# Reading a nanobody interface with a Streptomyces lectin domain

Our target is a ricin B lectin domain-containing protein from an unclassified Streptomyces, possibly just one domain of it: MAFTCLLSGAGSAAAGTNGQKLYFHQVYSQPHATYSVLVQGYNEQGRWVTGCFNTEGAEWKTLDGWWWVGQVAYSTYPFYNCQGTRIYSNTAQVPKDQGSQDWVVIQG

Our starting binder is a nanobody of 117 residues: QVQLAESGGGLVQPGGSLRLSCSASGGWFSIIAVGWYRQAPGKQRELVASILGTRDGRTNYADSVKGRFTISRDNVEKRVYLEMNNLKPEDTAVYYCNAPIRRRQYWGQGTQVTVSS

Folding the sequences together gives this model.
């Protein structure tokens, strides 16, 4: 795991410099019915990974647990656990280094 | 404020067919997705079929029911149907319709399907 457990209030010393978390903004599914988001792409270690994140209908939701680098593909679902019929899909580019913040927005 | 209601369950022999119906009181046109779940005694609830309410009406099925179950949506009657063919004893469960809308999950009361000789 590239994330070192630095439990001070500063978070990770690698924040923003080696991959970014994703921050999901629900803008295209109407009404706001996205309950989960599936993400596929390369993590900060260069490994291809897939993650499913329950967003529970929230307009904004951090997709915690992984840092991404490069192109990610994501799909949104109206049910928990990335099940059922996909609502929307797109791609986003995630910079390896963007300074102090360690997240980028994806819209769905 | 949205209420879902299922109907069409019953007792049927193996190989038989049933058609479940899900209607919504209020909010029909706000529902962009409906799922049919089932729960057998002592088991976790599982999603078996889903349909989008969008124009393309895309569907999805669990592997265990693919080819035997068909979900459809009727905007005139304001209902979602689950046609279940070639029923097997393992399909015995309470079937629920579900519509997640914003930060709420709306569930029907369930309808019992029993497949037994």
């Amino acid at each position: 795991m590239a994330f070192t457990c630095l439990l001070s209030g500063a978070g990770s010393a690698a924040a923003g410099t080696n991959g970014q978390k994703l921050y999901f903004h629900q803008v295209y599914s109407q009404p706001h019915a996205t309950y989960s988001v599936l993400v596929q792409g390369y993590n900060e270690q260069g490994r291809w990974v897939t993650g499913c994140f329950n967003t529970e209908g929230a307009e904004w939701k951090t997709l915690d647990g992984w840092w991404w680098v490069g192109q990610v593909a994501y799909s949104t679902y109206p049910f928990y656990n990335c099940q059922g019929t996909r609502i929307y899909s797109n791609t986003a580019q995630v910079p390896k280094d963007q300074g102090s913040q360690d997240w980028v927005v994806i819209q769905g | 404020q949205v209420q879902l209601a299922e109907s069409g369950g019953g007792l049927v022999q193996p190989g038989g067919s049933l058609r479940l119906s899900c209607s919504a009181s209020g909010g029909w046109f706000s529902i962009i997705a409906v799922g049919w779940y089932r729960q057998a005694p002592g088991k976790q609830r599982e999603l078996v079929a889903s349909i989008l309410g969008t124009r393309d009406g895309r569907t999805n099925y669990a592997d265990s029911v693919k080819g035997r179950f068909t979900i459809s949506r009727d905007n005139v009657e304001k209902r979602v149907y689950l046609e279940m063919n070639n029923l097997k004893p393992e399909d015995t469960a309470v079937y629920y319709c579900n519509a997640p809308i914003r930060r709420r999950q709306y569930w029907g009361q369930g309808t019992q399907v029993t497949v037994s000789s």

The site is mostly loops. The target offers a stretch from Ser29 to Ala33, the strand residue Tyr35, a ring-rich patch of Pro78, Phe79 and Tyr80, and a run from Gln83 to Ile87. The nanobody meets these with its three binding loops, CDR1, CDR2 and CDR3, and part of its framework. Numbering runs sequentially along each chain, with no antibody scheme.

Every structure here is a prediction, and every change in binding is computed from it, not measured. A script picks the swaps, and each variant is built on the running best, initially the starting binder.

1. We begin with serine 50 to aspartate and proline 100 to valine. Set against the running best, this variant's predicted affinity comes out far behind. Ser50, in CDR2, rests on the target's Phe79 and hydrogen-bonds to its Thr85, while Pro100, in CDR3, lies against its Tyr35, Pro78 and Phe79. The variant has no reliable placement on the target, and we cannot separate the two swaps.

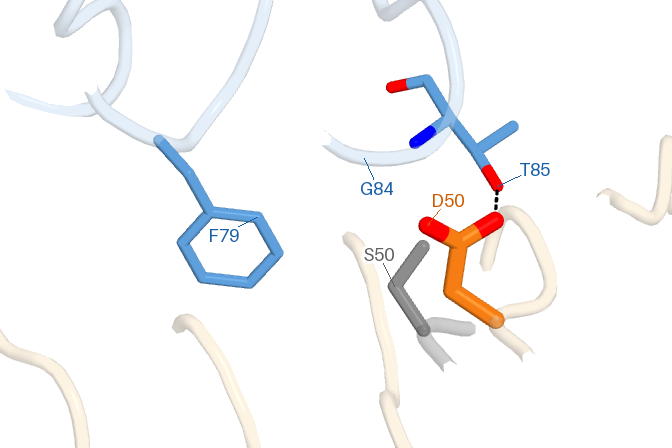
Serine 50 to aspartate beside the target's Phe79, Gly84 and Thr85, with the old side chain gray, the new one orange and target residues blue. Dashes in these pictures mark polar contacts in a single prediction; the text goes by what most predictions agree on, which may be fewer bonds.

2. Arginine 102 to asparagine, with arginine 103 to glutamate, makes the nanobody a poorer predicted binder. In CDR3, Arg102 lies on the target's His32 and makes backbone hydrogen bonds with its His32 and Tyr35, while Arg103 touches its Ala58. Shorter side chains and a large shift in charge may unsettle the loop, but the new pose is too uncertain to tell.

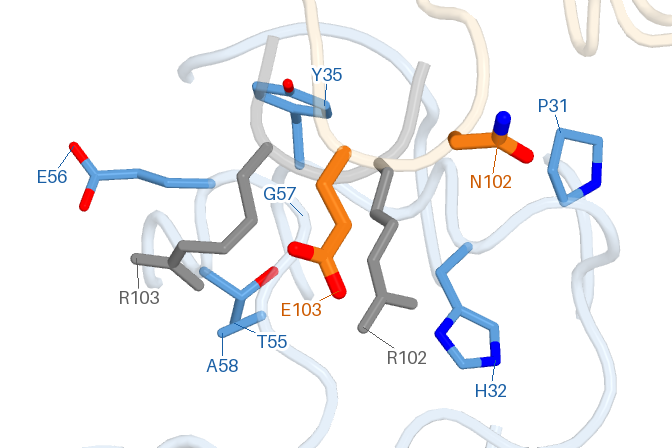
Arginine 102 to asparagine and arginine 103 to glutamate, laid onto the earlier pose near the target's His32, Tyr35 and Ala58.

3. Glycine 35 to glutamate, together with arginine 102 to tyrosine, seems to hurt predicted binding badly. The binder's Gly35, in CDR1, only grazes the target's Phe79, so glutamate would bring bulk and charge close to a nonpolar ring. Tyrosine also replaces the flexible arginine beside the target's His32. With no dependable pose, either could be responsible.

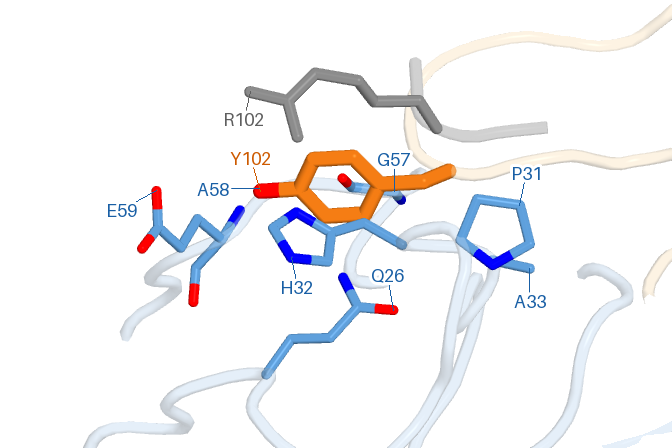
Arginine 102 to tyrosine, laid onto the earlier pose near the target's Pro31, His32 and Ala33.

4. Now we take serine 50 to aspartate alone, and the computed outcome is strongly negative for binding. Serine's contacts with the target's Phe79 and Thr85 give way to an uncertain pose. On the starting sequence, this swap suffices for a large loss, perhaps because a partly buried charge is costly unless its hydrogen-bond partners line up well.

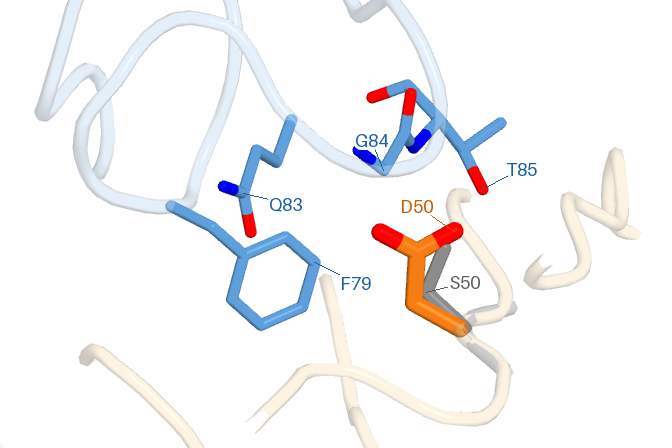
Serine 50 to aspartate, laid onto the earlier pose beside the target's Phe79, Gln83, Gly84 and Thr85.

5. With arginine 58 to proline and arginine 102 to histidine, predicted affinity comes out far behind the running best. The binder's Arg58, in CDR2, hydrogen-bonds to the backbone of the target's Arg86, despite their like charges. Proline cannot donate such a bond and restricts the chain, while histidine shortens the side chain facing the target's His32. No trustworthy complex emerges to apportion the loss.

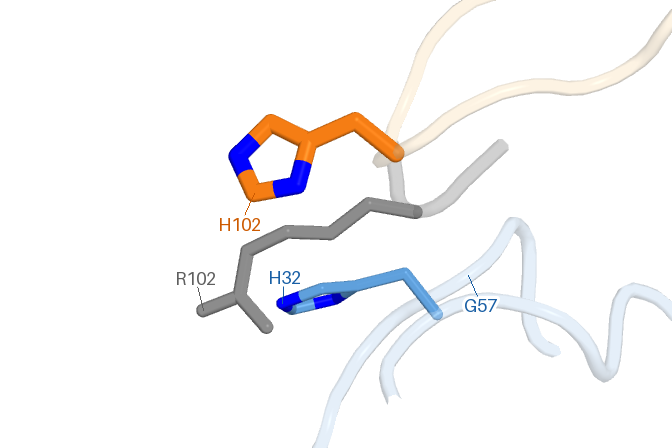
Arginine 102 to histidine near the target's His32 and Gly57.

6. Isoleucine 32 to serine, with threonine 54 to arginine, gives a better predicted binder. The binder's Ile32, in CDR1, touches the target's Gln30 and Ala33; serine keeps only Ala33. In CDR2, where Thr54 has no lasting contact, the long arginine reaches the target's Gln30, lying against it and forming a hydrogen bond. Elsewhere, the binder's Leu52 gains contact with the target's Pro78 as Pro100 loses it. A polar partner may suit Gln30 better, though neither swap is tested alone. We carry both forward.

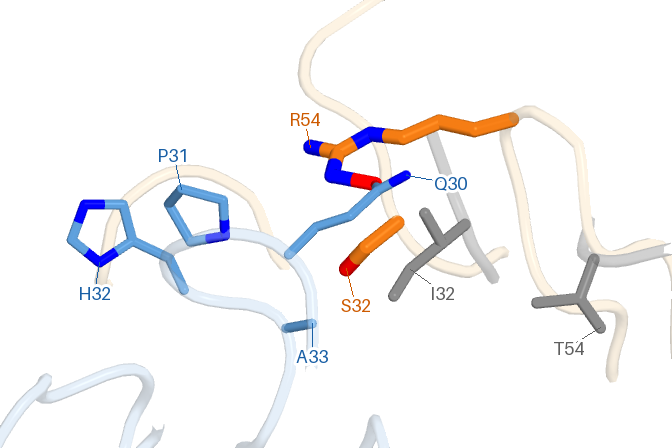
Isoleucine 32 to serine and threonine 54 to arginine, with the target's Gln30, Pro31, His32 and Ala33.

7. Leucine 52 to tryptophan, with arginine 103 to threonine, seems to do little to predicted binding. Tryptophan covers the same target residues as leucine: Pro78, Thr85 and Ile87. Threonine gives up arginine's contacts around the target's His32, Tyr35, Gly57 and Ala58 for a faint touch, while the binder's Leu47 regains the target's Phe79. Gains and losses may cancel, and we keep neither swap.

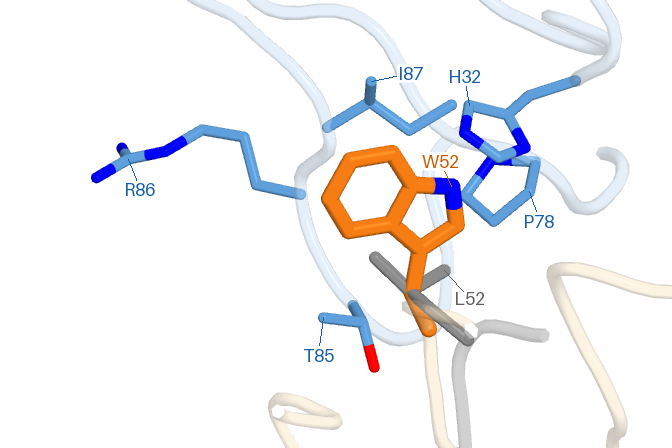
Leucine 52 to tryptophan among the target's His32, Pro78, Thr85 and Ile87.

8. For arginine 104 to proline, the computed outcome is strongly negative. This CDR3 residue hydrogen-bonds to the target's Tyr35 through its own backbone. Proline lacks a backbone NH and limits the shapes a loop can take, which may be why the variant finds no convincing pose.

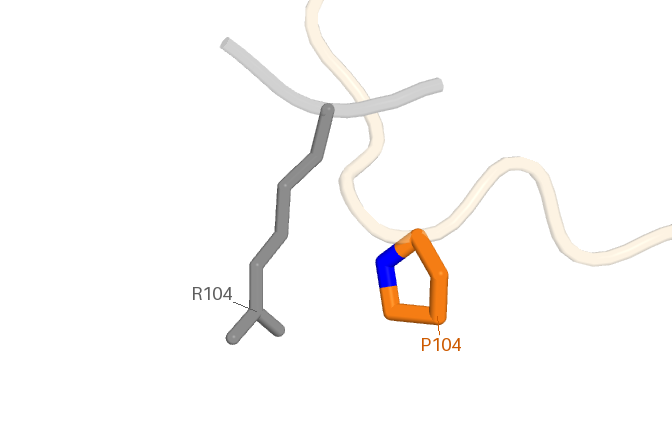
Arginine 104 to proline, laid onto the earlier pose, with no target residue close enough to draw.

9. The predicted affinity of the glycine 35 to leucine variant comes out far behind. Leucine would ordinarily suit an aromatic neighbor like the target's Phe79, yet the placement becomes unreliable. I infer that glycine's light contact reflects a space too tight for a large side chain.

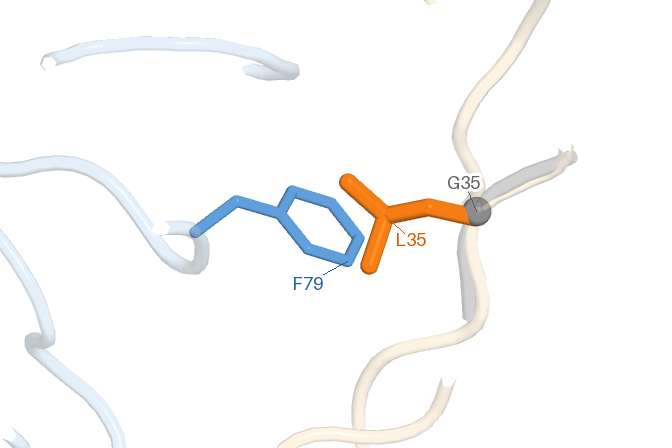
Glycine 35 to leucine, laid onto the earlier pose beside the target's Phe79.

10. Arginine 102 to serine leaves us with a roughly equivalent predicted binder. Arginine leans on the target's His32, whereas serine merely brushes its Tyr35. The long side chain appears dispensable here, which cautions us against blaming position 102 for the earlier paired losses. The running best keeps arginine.

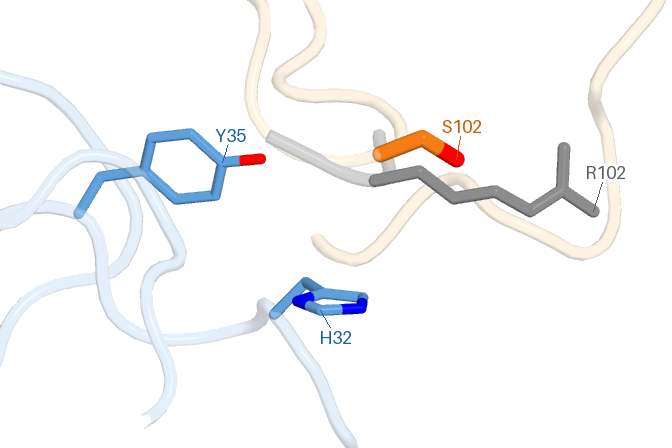
Arginine 102 to serine near the target's His32 and Tyr35.

11. Leucine 52 to arginine seems to hurt predicted binding severely. Leucine sits against the target's Pro78, Thr85 and Ile87, and with arginine the pose is no longer credible. Since tryptophan fits here, the likelier problem is a positive charge on a largely nonpolar patch, close to the target's Arg86.

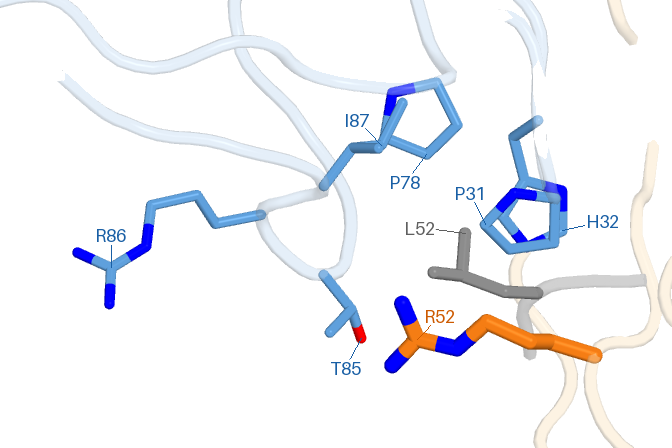
Leucine 52 to arginine near the target's Pro78, Thr85, Arg86 and Ile87.

12. For glycine 35 to aspartate, the computed outcome is strongly negative. The glancing contact with the target's Phe79 is replaced by no settled pose at all. Both acidic and nonpolar replacements lose here, so crowding, or a backbone that needs glycine, is the simplest reading.

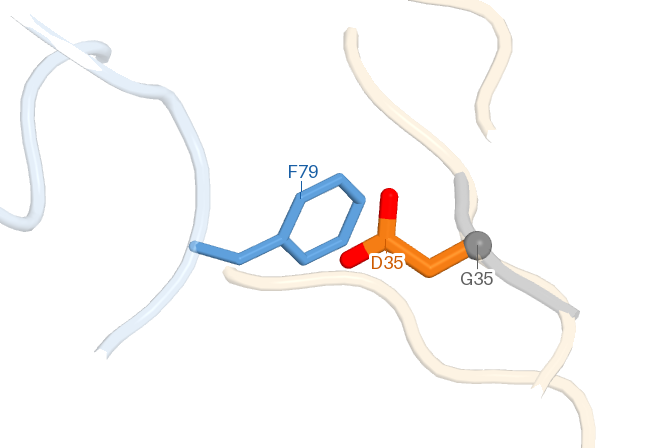
Glycine 35 to aspartate, laid onto the earlier pose beside the target's Phe79.

13. With arginine 104 to lysine, predicted affinity comes out about even. Lysine keeps the positive charge and the backbone hydrogen bond to the target's Tyr35. Together with the proline result, this suggests that backbone shape matters more here than the tip of the side chain. Arginine stays.

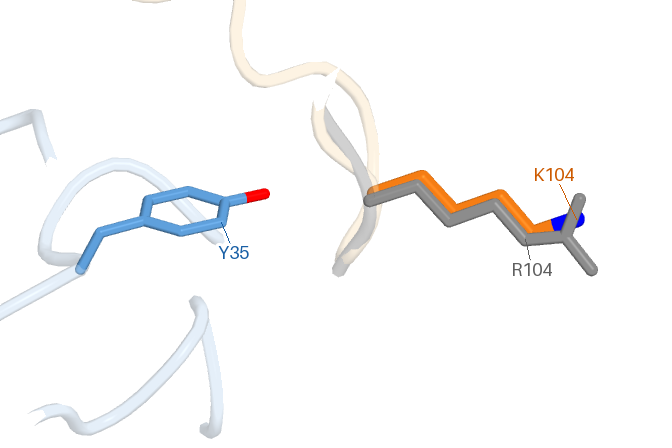
Arginine 104 to lysine near the target's Tyr35.

14. Serine 32 to alanine, with serine 50 to asparagine, makes a much poorer predicted binder. The binder loses a hydroxyl beside the target's Ala33, and an amide replaces the hydroxyl that bonds to the target's Thr85. The amide may fit that spot badly, but an uncertain pose and paired swaps leave the cause open.

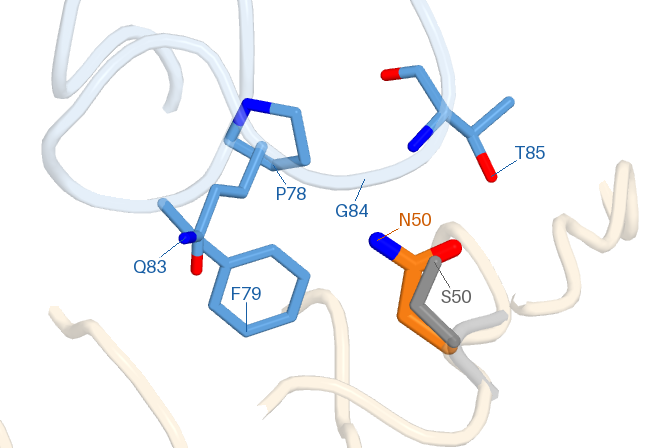
Serine 50 to asparagine, laid onto the earlier pose near the target's Phe79, Gly84 and Thr85.

15. Serine 50 to leucine, with arginine 54 to serine, seems to hurt predicted binding greatly. Leucine's side chain cannot hydrogen-bond to the target's Thr85, and serine is probably too short to reach its Gln30. Either loss could explain why this variant cannot be placed reliably.

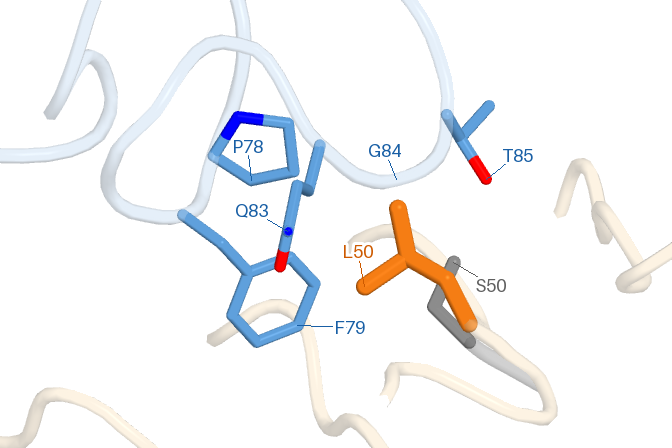
Serine 50 to leucine, laid onto the earlier pose near the target's Phe79, Gly84 and Thr85.

16. We return to serine 50 to aspartate, and the computed outcome is strongly positive for binding. Aspartate keeps serine's contact with the target's Phe79 and its hydrogen bonds to Thr85, backbone included, and fits more closely against the target's Gly84 and Thr85. The binder's Arg102 regains a backbone bond to the target's Tyr35, while Arg104 loses its own, so that bond is apparently not essential. This very swap loses heavily on the starting sequence, which differs only in lacking Ser32 and Arg54. That pair may seat the binder so that the carboxylate meets its partners, although the contacts do not establish why. Asp50 joins the running best.

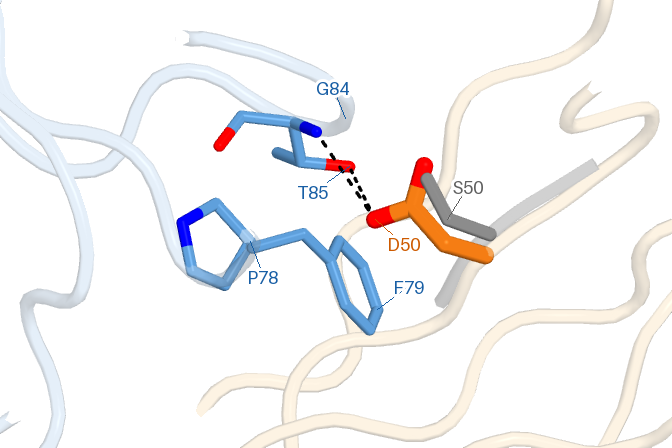
Serine 50 to aspartate with the target's Pro78, Phe79, Gly84 and Thr85.

17. With glycine 57 to serine and isoleucine 101 to threonine, predicted affinity comes out ahead. The binder's position 57, in CDR2, has no persistent target contact either way, and Thr101, in CDR3, keeps isoleucine's backbone bond to the target's Tyr35. The changes lie elsewhere: the binder's Ser32 trades the target's Ala33 for a hydrogen bond to His32, Leu52 also reaches His32, and framework Tyr37 meets the target's Phe79. Meanwhile, Arg54 stops leaning on the target's Gln30. The gain looks indirect, and we keep both swaps without crediting either alone.

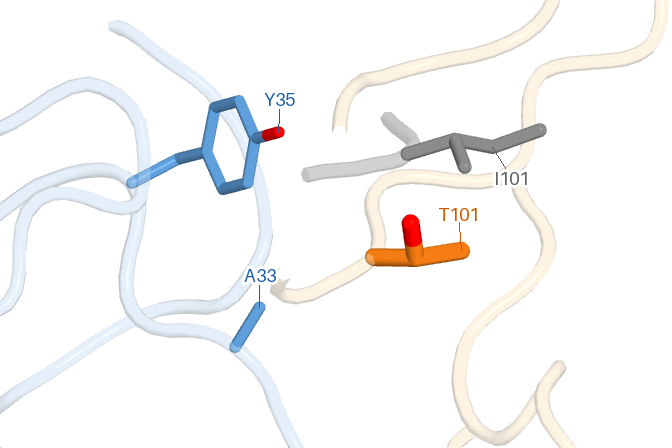
Isoleucine 101 to threonine near the target's Ala33 and Tyr35.

The best design overall carries Ser32, Asp50, Arg54, Ser57 and Thr101. It has a confidently modelled interface and is predicted to bind far better than the start: QVQLAESGGGLVQPGGSLRLSCSASGGWFSISAVGWYRQAPGKQRELVADILGRRDSRTNYADSVKGRFTISRDNVEKRVYLEMNNLKPEDTAVYYCNAPTRRRQYWGQGTQVTVSS

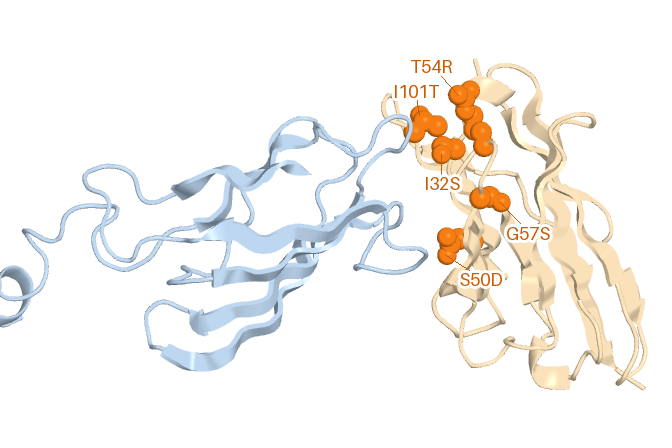
The whole final complex, with the target pale blue, the binder pale orange and the side chains that differ from the start as orange spheres.

So what does this target want? The predictions favor nonpolar cover for its Pro78 and Phe79, supplied by the binder's Ala33, Tyr37, Leu47, Leu52 and Pro100, with glycine leaving room at binder position 35. They favor a compact hydrogen-bonding side chain at position 50, facing the target's Thr85, with Arg58 and Asn60 holding the same stretch. Aspartate does best there, but only with Ser32 and Arg54 already present, so a rejected swap can deserve another try in a new background.

In CDR3, the predictions favor a loop that offers backbone hydrogen bonds to the target's Tyr35, finally from Thr101 and Gln105, and they tolerate some side-chain variety at positions 102 to 104. The target's His32 finds a small polar partner in the binder's Ser32. What they advise against is a larger residue at binder position 35, arginine at 52, proline at 104 and, less certainly because they come in pairs with other swaps, leucine or asparagine at 50.